The target is the regulatory protein GemA from Pseudomonadota, or a domain of it: MTDRRRAMIGKLHVARQQIGMAEEDYRAMLARVGEGKTSSTTLTLPQLDRALAEMKRLGFVPKPPQKAGKRPTPTDERERYMAKVEALLADAGRPWEYADATAKRMYQIDKVAWLDLAQLRSLMVALEIEARRHGRGTEPWEK

The starting binder is an antibody Fv: VH: QVQLVQSGAEVKKPGASVKVSCKAFGYTFTSFEIHWVRQAPGQGLEWVGWIAPYSGKTNYAQKFQGRVTMTRDTSISTAYMELSRLRSDDTAVYYCARLNALNLRLLIWGQGTMVTVSS VL: DIQMTQSPSSVSASVGDRVTIACRASESVRNLVNWYQQRPGKAPQLLIYAASKLQSGVPSRFSGSGSGTDFTLTINSLQPEDFATYYCQQHFSRRSTFGGGTKLEIK

Predicted structure:
Amino acid sequence: MTDRRRAMIGKLHVARQQIGMAEEDYRAMLARVGEGKTSSTTLTLPQLDRALAEMKRLGFVPKPPQKAGKRPTPTDERERYMAKVEALLADAGRPWEYADATAKRMYQIDKVAWLDLAQLRSLMVALEIEARRHGRGTEPWEK
Amino acid sequence: QVQLVQSGAEVKKPGASVKVSCKAFGYTFTSFEIHWVRQAPGQGLEWVGWIAPYSGKTNYAQKFQGRVTMTRDTSISTAYMELSRLRSDDTAVYYCARLNALNLRLLIWGQGTMVTVSS
Amino acid sequence: DIQMTQSPSSVSASVGDRVTIACRASESVRNLVNWYQQRPGKAPQLLIYAASKLQSGVPSRFSGSGSGTDFTLTINSLQPEDFATYYCQQHFSRRSTFGGGTKLEIK
């Protein structure tokens, strides 16, 4: 039970970052789905589900679950690396433009989305190294 | 709520300039590019350019190089597009749209600003 | 700039028909193609991103396919609300471009 609850709360934090929702609007959305409650940690599982549905309506694209034992395709790996980059940016409080600037420094390519798979992986690793040097957590993206 | 609200319609004479505003609500303005797209009456969509509000970096379609300037004011979460030396074929609806960089989606659009250029 | 060539420029169809719209890029754009629907007097609305991914809230009768230079949007079982103009867009190069549009009209 607590693992599912933690996962849903984690998805809300990723969703907020992905769509860029301001703190005030995020709290207002939680209050609407949670009968006045303004913290995701106070919502019931059905209320958390309604909150996630609202975030999807506003443009959140959740990371698909990865099936155990399945060999990843290049598209699956790309999505996983992009999600990790997003998480590293969120943890550091940095906009996506920071990752684009990193791509420009490393490869003279203006956007992370234009990197090939190997370049994208290297950029992700560079951000992980930076996070560790500054004492920020880089926990595996559990899903 | 997450939205983009644009300035009102404009009527201009040839040779003048126009500056359209796009105010962002409900999200962290500096985290997302703003793209500008225009549409002449009865015509298709035409990409004009983008601005990255964090740095102010811009990129413009070749057709508009030298005539368009995109700026922003981060203190009021507002992007601007200025088009100079207007011609009658610049008559169009001008849209701003927010880019979601993860999947390169223009999901959130402003309502559009009609700019009419006539003598 | 990468050119996006849409065909046909218009199509006349009946409710229930299957409609396919093509878009060709002048050079590879990988899968970085979006499809938009625009109804008269409205801003464009995103249907498909990354060539084949359906935007949330878009009916499942819409689908996209392709990679590299050749892309298609398919509408299965056309509905009355689907009469609109459709645009492809590439986001691969630093200067994005739209296709010329396909107007879908009721027969």

The prefixes H: and L: mark the binder's heavy and light chains, and residues without a prefix belong to the target. Numbering runs sequentially along each chain. All structures and outcomes below are computed, with each design judged at its predicted interface, and none is measured.

The site is largely helical. In the starting model, CDR-H1 lies along the target loop around Gly20, CDR-H2 meets Pro95 and Glu97, and CDR-H3 reaches Gln18, Met82 and Trp96. The light chain faces Ala113 and Trp114 and forms salt bridges with Glu79 and Asp110. Each variant is compared with the parent sequence, the best design up to that point.

## Variant 1: L:Phe92

The binder with serine in place of L:Phe92 is expected to bind the target more avidly than the parent sequence. In CDR-L3, the phenylalanine hydrogen-bonds to Trp114 through its backbone, whereas serine only grazes that residue. Meanwhile, L:Arg30 trades a hydrogen bond to the backbone of Leu115 for one to the backbone of Trp114. Removing the bulky ring may let the neighboring loops settle more comfortably around the tryptophan. The swap is carried forward.

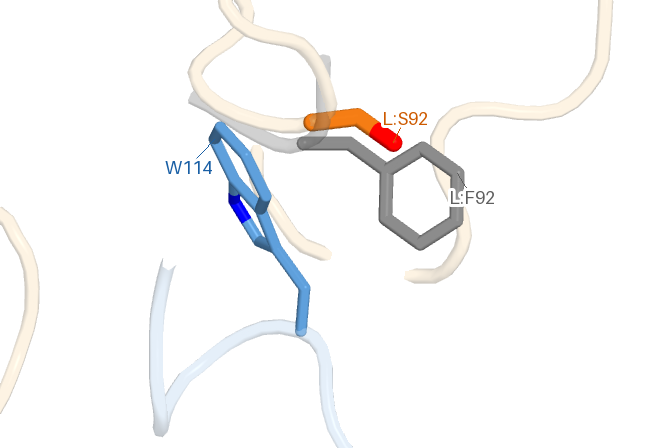
Serine (orange) in place of L:Phe92 (gray), with the target's Trp114 in blue. Here and below, any dashes link polar atoms that lie close in one sampled model; the text follows the consensus of the predictions, so the two can differ.

## Variant 2: L:Arg30

Isoleucine in place of L:Arg30 is predicted to reduce affinity sharply compared with the parent sequence. This CDR-L1 arginine lies against Trp114 and donates a hydrogen bond to its backbone. Isoleucine is shorter and has no side-chain donor, a plausible cause of the loss, although the variant cannot be placed reliably on the target and its contacts are unknown. Arginine stays.

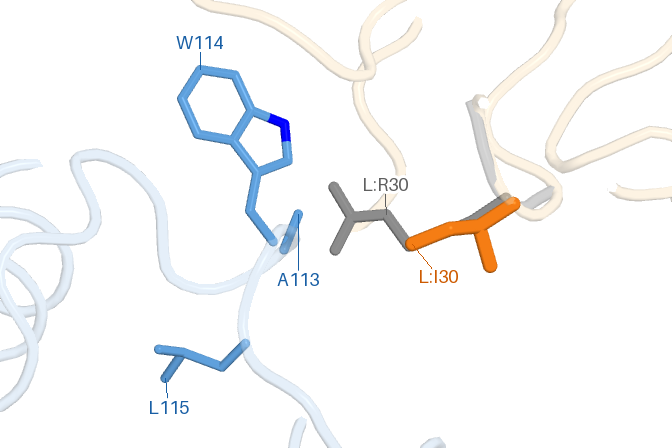
Isoleucine in place of L:Arg30, overlaid on the parent's pose beside Ala113, Trp114 and Leu115.

## Variant 3: H:Ala52

With isoleucine in place of H:Ala52, modelled recognition of the target is far poorer than in the parent sequence. The alanine's methyl group, in CDR-H2, rests against Glu97. The variant yields no trustworthy binding geometry, so crowding by the larger, β-branched side chain is only an inference. The swap is dropped.

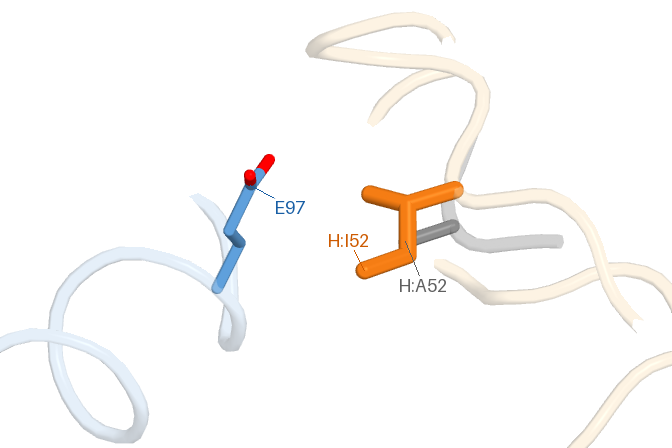
Isoleucine in place of H:Ala52, with the target's Glu97.

## Variant 4: L:Tyr49

If you put phenylalanine in place of L:Tyr49, predicted binding stays about where it was. This framework tyrosine only brushes Val61, and phenylalanine has no lasting contact with the target. The hydroxyl group that distinguishes them appears to contribute little at the rim of the interface. The parent sequence keeps tyrosine.

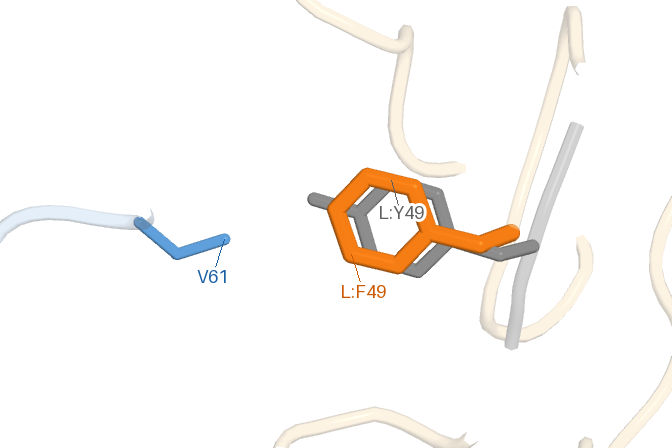
Phenylalanine in place of L:Tyr49, with the target's Val61.

## Variant 5: L:Leu32

The binder with phenylalanine in place of L:Leu32 is predicted to bind more avidly than the parent sequence. From CDR-L1, leucine scarcely reaches Ala113 and Trp114, but phenylalanine packs against both. H:Leu104 also gains contact with Trp114, while L:Arg30 and L:Arg94 cease to lean on it. A broad aromatic ring probably covers this nonpolar patch more fully than leucine can. Phenylalanine joins the parent sequence.

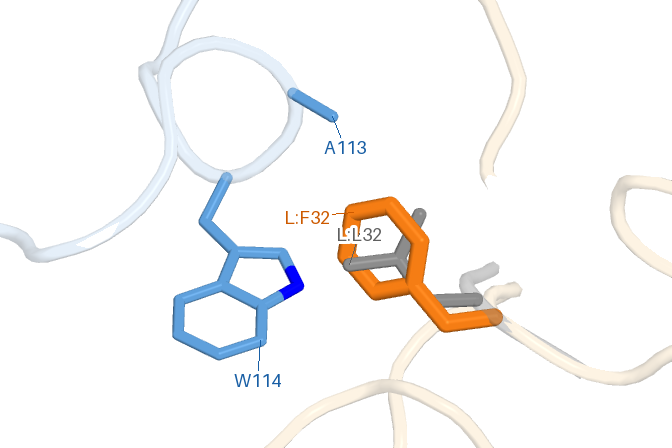
Phenylalanine in place of L:Leu32, with the target's Ala113 and Trp114.

## Variant 6: H:Ala101

Histidine in place of H:Ala101 is predicted to enhance affinity relative to the parent sequence. Alanine at this CDR-H3 position already touches Trp96. Histidine keeps that contact and adds a hydrogen bond to Glu86. Its ring is both flat and polar, which seems well suited to a spot bordered by a tryptophan and a carboxylate. The swap is retained.

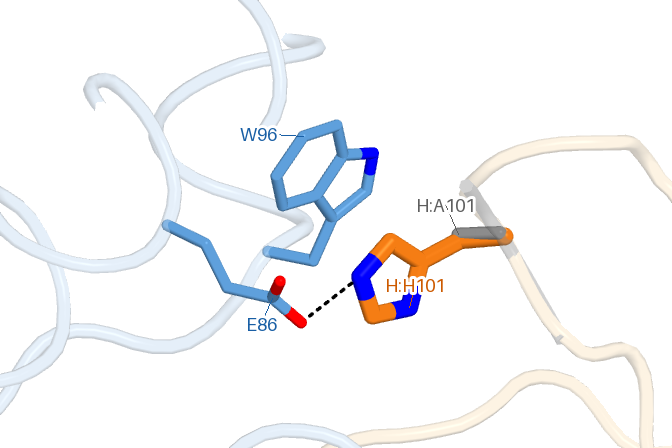
Histidine in place of H:Ala101, with the target's Glu86 and Trp96.

## Variant 7: H:Tyr54

With phenylalanine in place of H:Tyr54, computed recognition is about equal to that of the parent sequence. Either residue sits against Pro95 and Glu97 and hydrogen-bonds to Glu97 through its own backbone, so these CDR-H2 contacts do not require the hydroxyl. A hydrogen bond from H:Asn100 to the backbone of Leu58 disappears at no evident cost. Tyrosine remains.

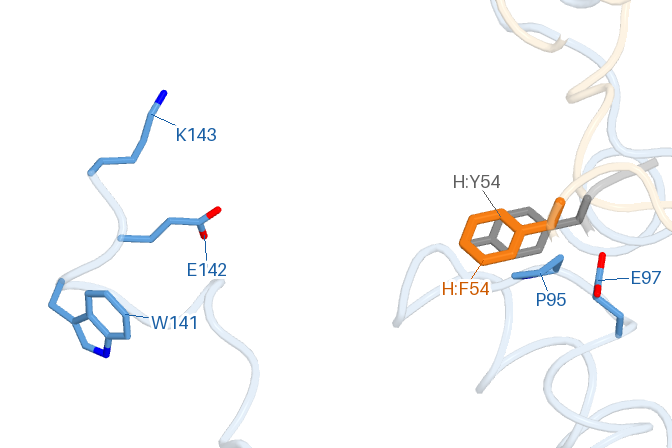
Phenylalanine in place of H:Tyr54, with the target's Pro95, Glu97 and Trp141 to Lys143.

## Variant 8: L:His91

If you put methionine in place of L:His91, predicted binding goes up. Both residues make the same hydrogen bond from the CDR-L3 backbone to Trp114. Elsewhere, H:Val2 and H:Asn100 lose their contacts with Leu58, and H:Arg105 no longer rests on Gly59. These changes do not explain the improvement. Methionine is carried forward.

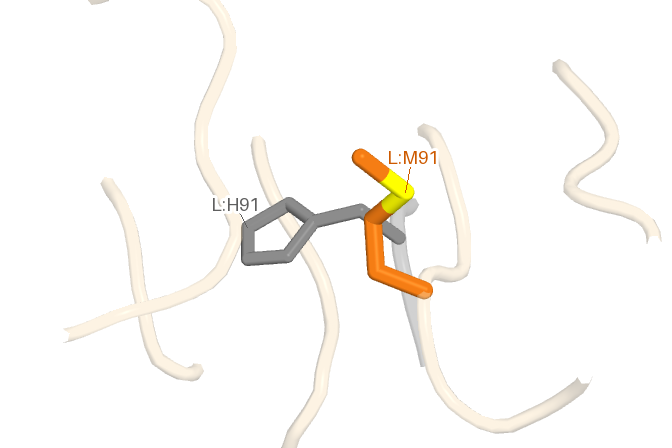
Methionine in place of L:His91, with no target residue near enough to be drawn.

## Variant 9: H:Ala52

The binder with histidine in place of H:Ala52 is expected to bind less avidly than the parent sequence. Histidine still meets Glu97, but Trp96 loses its backbone hydrogen bond with H:Ser31 and its packing with H:Phe32. An unfavorable approach of H:Glu33 to Asp100 also vanishes, apparently without making up the difference. Together with the isoleucine result, this suggests that there is room here only for a small side chain. Alanine stays.

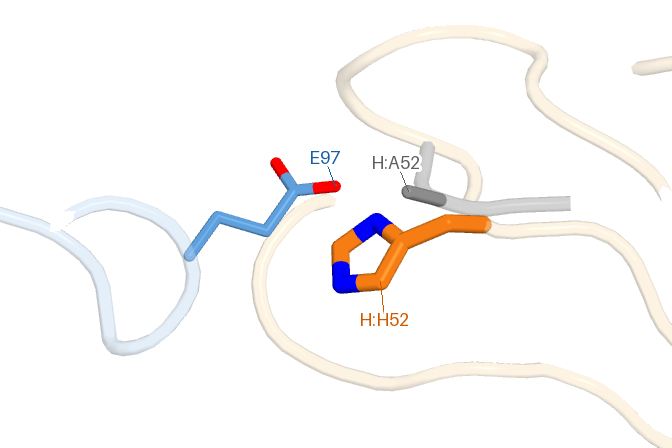
Histidine in place of H:Ala52, with the target's Glu97.

## Variant 10: H:Ser31

Phenylalanine in place of H:Ser31 is predicted to roughly preserve the affinity of the parent sequence. The main-chain hydrogen bond between this CDR-H1 position and Trp96 survives, and the ring adds packing against Gly93, Arg94 and Pro95. A larger contact area thus need not improve a design, and the useful part of this residue may be its backbone. Serine is kept.

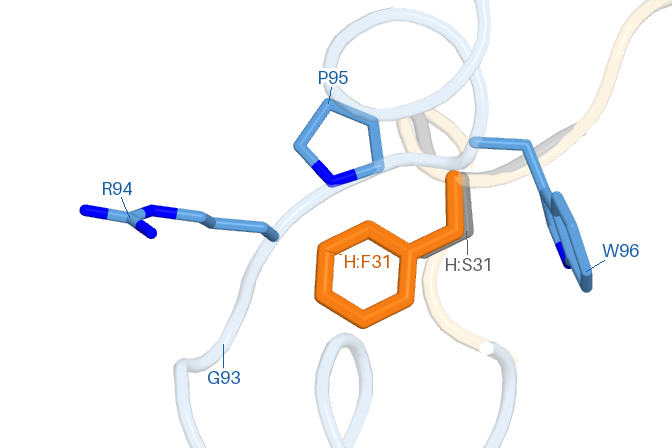
Phenylalanine in place of H:Ser31, with the target's Gly93, Arg94, Pro95 and Trp96.

## Variant 11: H:Tyr27

With serine in place of H:Tyr27, modelled recognition is poorer than in the parent sequence. The CDR-H1 tyrosine lies against Gly20, whereas serine makes no persistent contact. Glycine leaves the target's backbone open to a flat ring, and serine is probably too short to reach that surface. The swap is set aside.

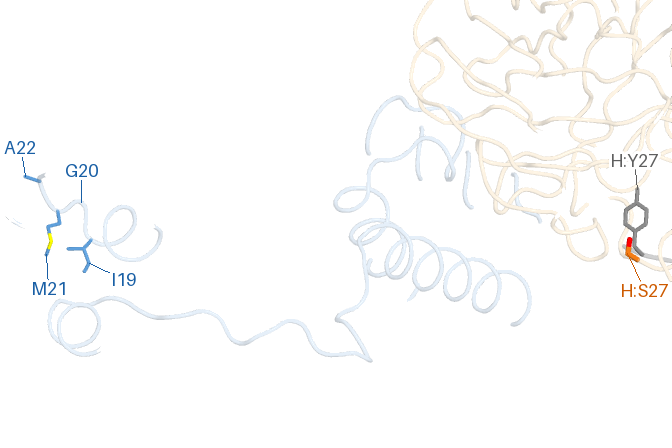
Serine in place of H:Tyr27, with the target's Ile19, Gly20, Met21 and Ala22.

## Variant 12: H:Leu99

If you put alanine in place of H:Leu99, predicted binding falls steeply. The leucine has only a glancing contact with Lys111, and alanine has no stable one, but the effects spread. H:Ser31 and H:Phe32 lose their hold on Trp96, and H:Arg98 loses its hydrogen bond to the Ile19 backbone. Added contacts, from H:His101 to Gln18 and Glu86 and from H:Asn103 to Lys111, do not compensate. Leucine probably supports the shape of CDR-H3 and thereby positions its neighbors. It remains in the parent sequence.

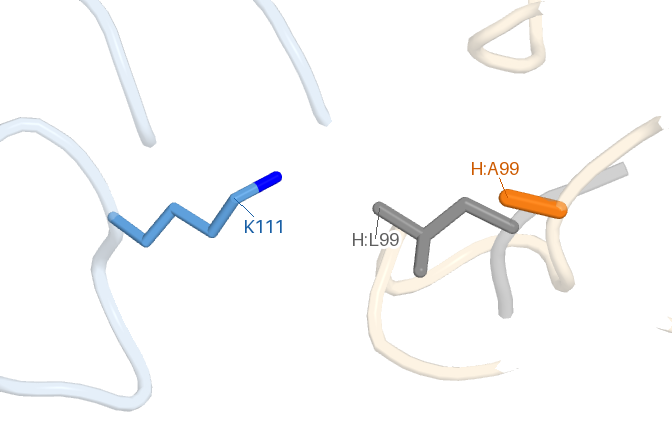
Alanine in place of H:Leu99, with the target's Lys111.

## Variant 13: H:Leu102

The binder with arginine in place of H:Leu102 is predicted to bind less avidly than the parent sequence. This CDR-H3 leucine nestles among Gln18, Met82, Glu86 and Trp96. Arginine forms salt bridges with Glu79 and Glu86 and hydrogen bonds to the backbones of Val61 and Glu79, but gives up Gln18 and Trp96. H:Ser31 and H:Phe32 lose Trp96 as well. The new polar contacts may not repay the lost packing and the cost of stripping water from a charge. Leucine stays.

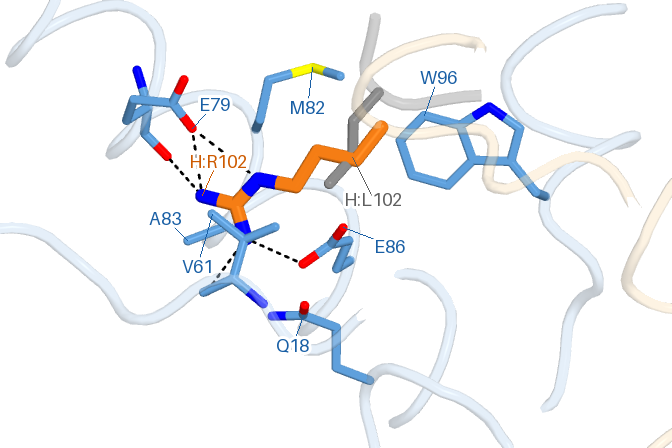
Arginine in place of H:Leu102, with the target's Gln18, Val61, Glu79, Met82, Glu86 and Trp96.

## Variant 14: L:Phe32

Leucine in place of L:Phe32, a return to the starting residue, is predicted to reduce affinity compared with the parent sequence. Packing against Ala113 and Trp114 dwindles to a light touch on Trp114. This agrees with variant 5 and suggests that the ring's coverage still matters after the intervening swaps. Phenylalanine is kept.

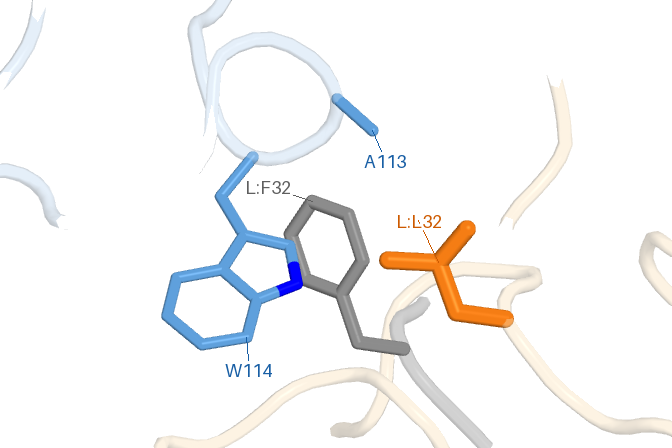
Leucine in place of L:Phe32, with the target's Ala113 and Trp114.

## Variant 15: H:His101

With alanine back in place of H:His101, computed recognition is poorer than in the parent sequence. Both residues touch Trp96, but with alanine, H:Ser31 and H:Phe32 lose their contacts to it. The histidine's hydrogen bond to Glu86 is absent from the current parent's model, so its advantage may owe more to shape, helping to seat Trp96 against CDR-H1. Histidine remains.

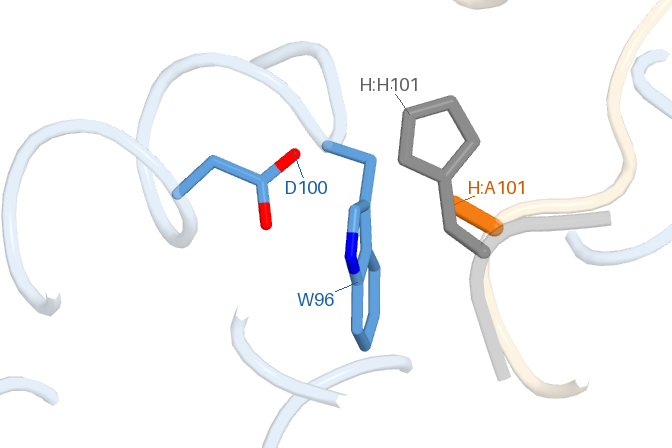
Alanine in place of H:His101, with the target's Trp96 and Asp100.

## Variant 16: H:His101

If you put glutamine in place of H:His101, predicted binding goes down. Glutamine maintains contact with Trp96 and adds a hydrogen bond to Asp100, but the binder shifts on the target. H:Phe32 leaves Gly20, and H:Arg98 loses its bond to the Ile19 backbone. A flexible polar side chain seems unable to stand in for the ring, and the swap is dropped.

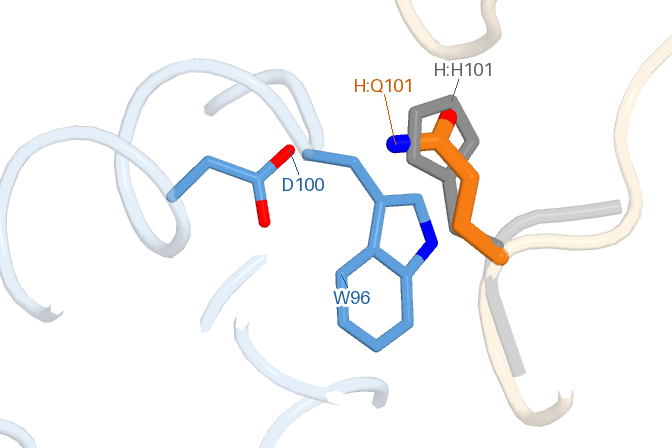
Glutamine in place of H:His101, with the target's Trp96 and Asp100.

## Variant 17: H:Ser55

The binder with aspartate in place of H:Ser55 is expected to bind far less avidly than the parent sequence. This CDR-H2 serine hydrogen-bonds to Glu97 through both backbone and hydroxyl. Aspartate holds no steady contact, probably because the carboxylates repel each other. H:Ser31 and H:Phe32 also release Trp96, and H:Leu102 leaves Glu86. New packing of H:Val2 against Leu58 and H:Ser31 against Pro95 does not offset the losses. Serine stays.

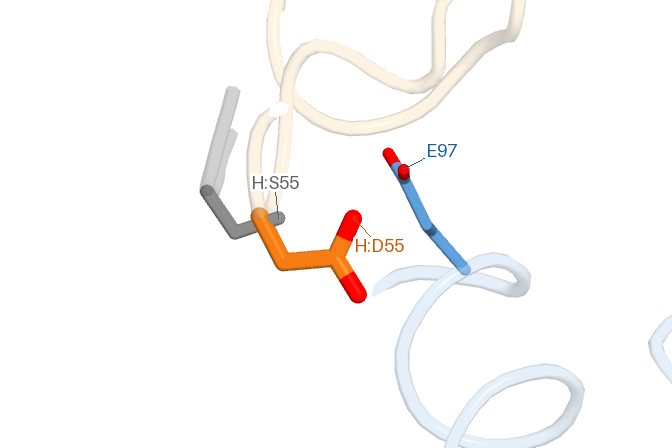
Aspartate in place of H:Ser55, with the target's Glu97.

## The resulting design

The best design overall is variant 8, which carries L:Ser92, L:Phe32, H:His101 and L:Met91. Its interface is modelled with confidence, and its predicted binding is far better than that of the starting Fv.

Its sequence is: VH: QVQLVQSGAEVKKPGASVKVSCKAFGYTFTSFEIHWVRQAPGQGLEWVGWIAPYSGKTNYAQKFQGRVTMTRDTSISTAYMELSRLRSDDTAVYYCARLNHLNLRLLIWGQGTMVTVSS VL: DIQMTQSPSSVSASVGDRVTIACRASESVRNFVNWYQQRPGKAPQLLIYAASKLQSGVPSRFSGSGSGTDFTLTINSLQPEDFATYYCQQMSSRRSTFGGGTKLEIK

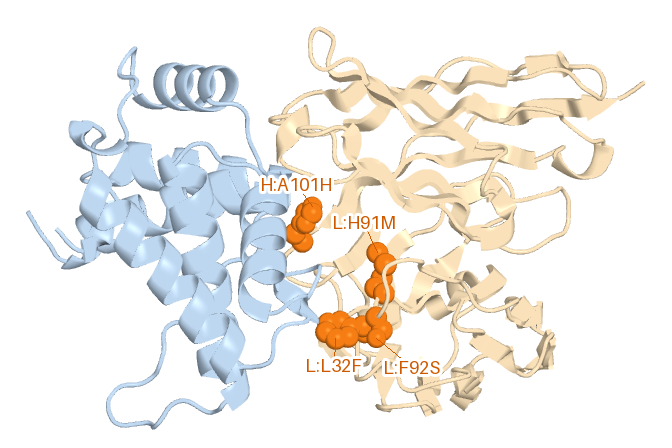
The whole final complex, with the target pale blue, the binder pale orange and the side chains that differ from the start as orange spheres.

## What GemA asks of a binder

Around Trp96, the predictions favor a histidine ring at H:101 and a nonpolar leucine at H:102, with H:Leu99 as a likely support. Many of the poorer variants lose the contacts of H:Ser31 and H:Phe32 with this tryptophan, even while gaining others. At Glu97, they favor a small residue at H:52 and a neutral hydrogen-bond donor at H:55, and at Gly20 an aromatic ring at H:27.

Around Ala113 and Trp114, the favored residues are an aromatic at L:32 and arginine at L:30. Serine at L:92 and methionine at L:91 are also preferred, for less clear reasons. Salt bridges from H:Glu33 to Lys111 and from L:Lys53 to Glu79 are present in the final model, though no variant tests them. Phenylalanine is tolerated without benefit at H:31, H:54 and L:49.

The predictions argue against bulk at H:52, negative charge at H:55, arginine at H:102, and smaller side chains at H:27, H:99, H:101, L:30 or L:32. They favor a close fit around Trp96 and Trp114 over extra polar contacts that disturb the rest of the interface.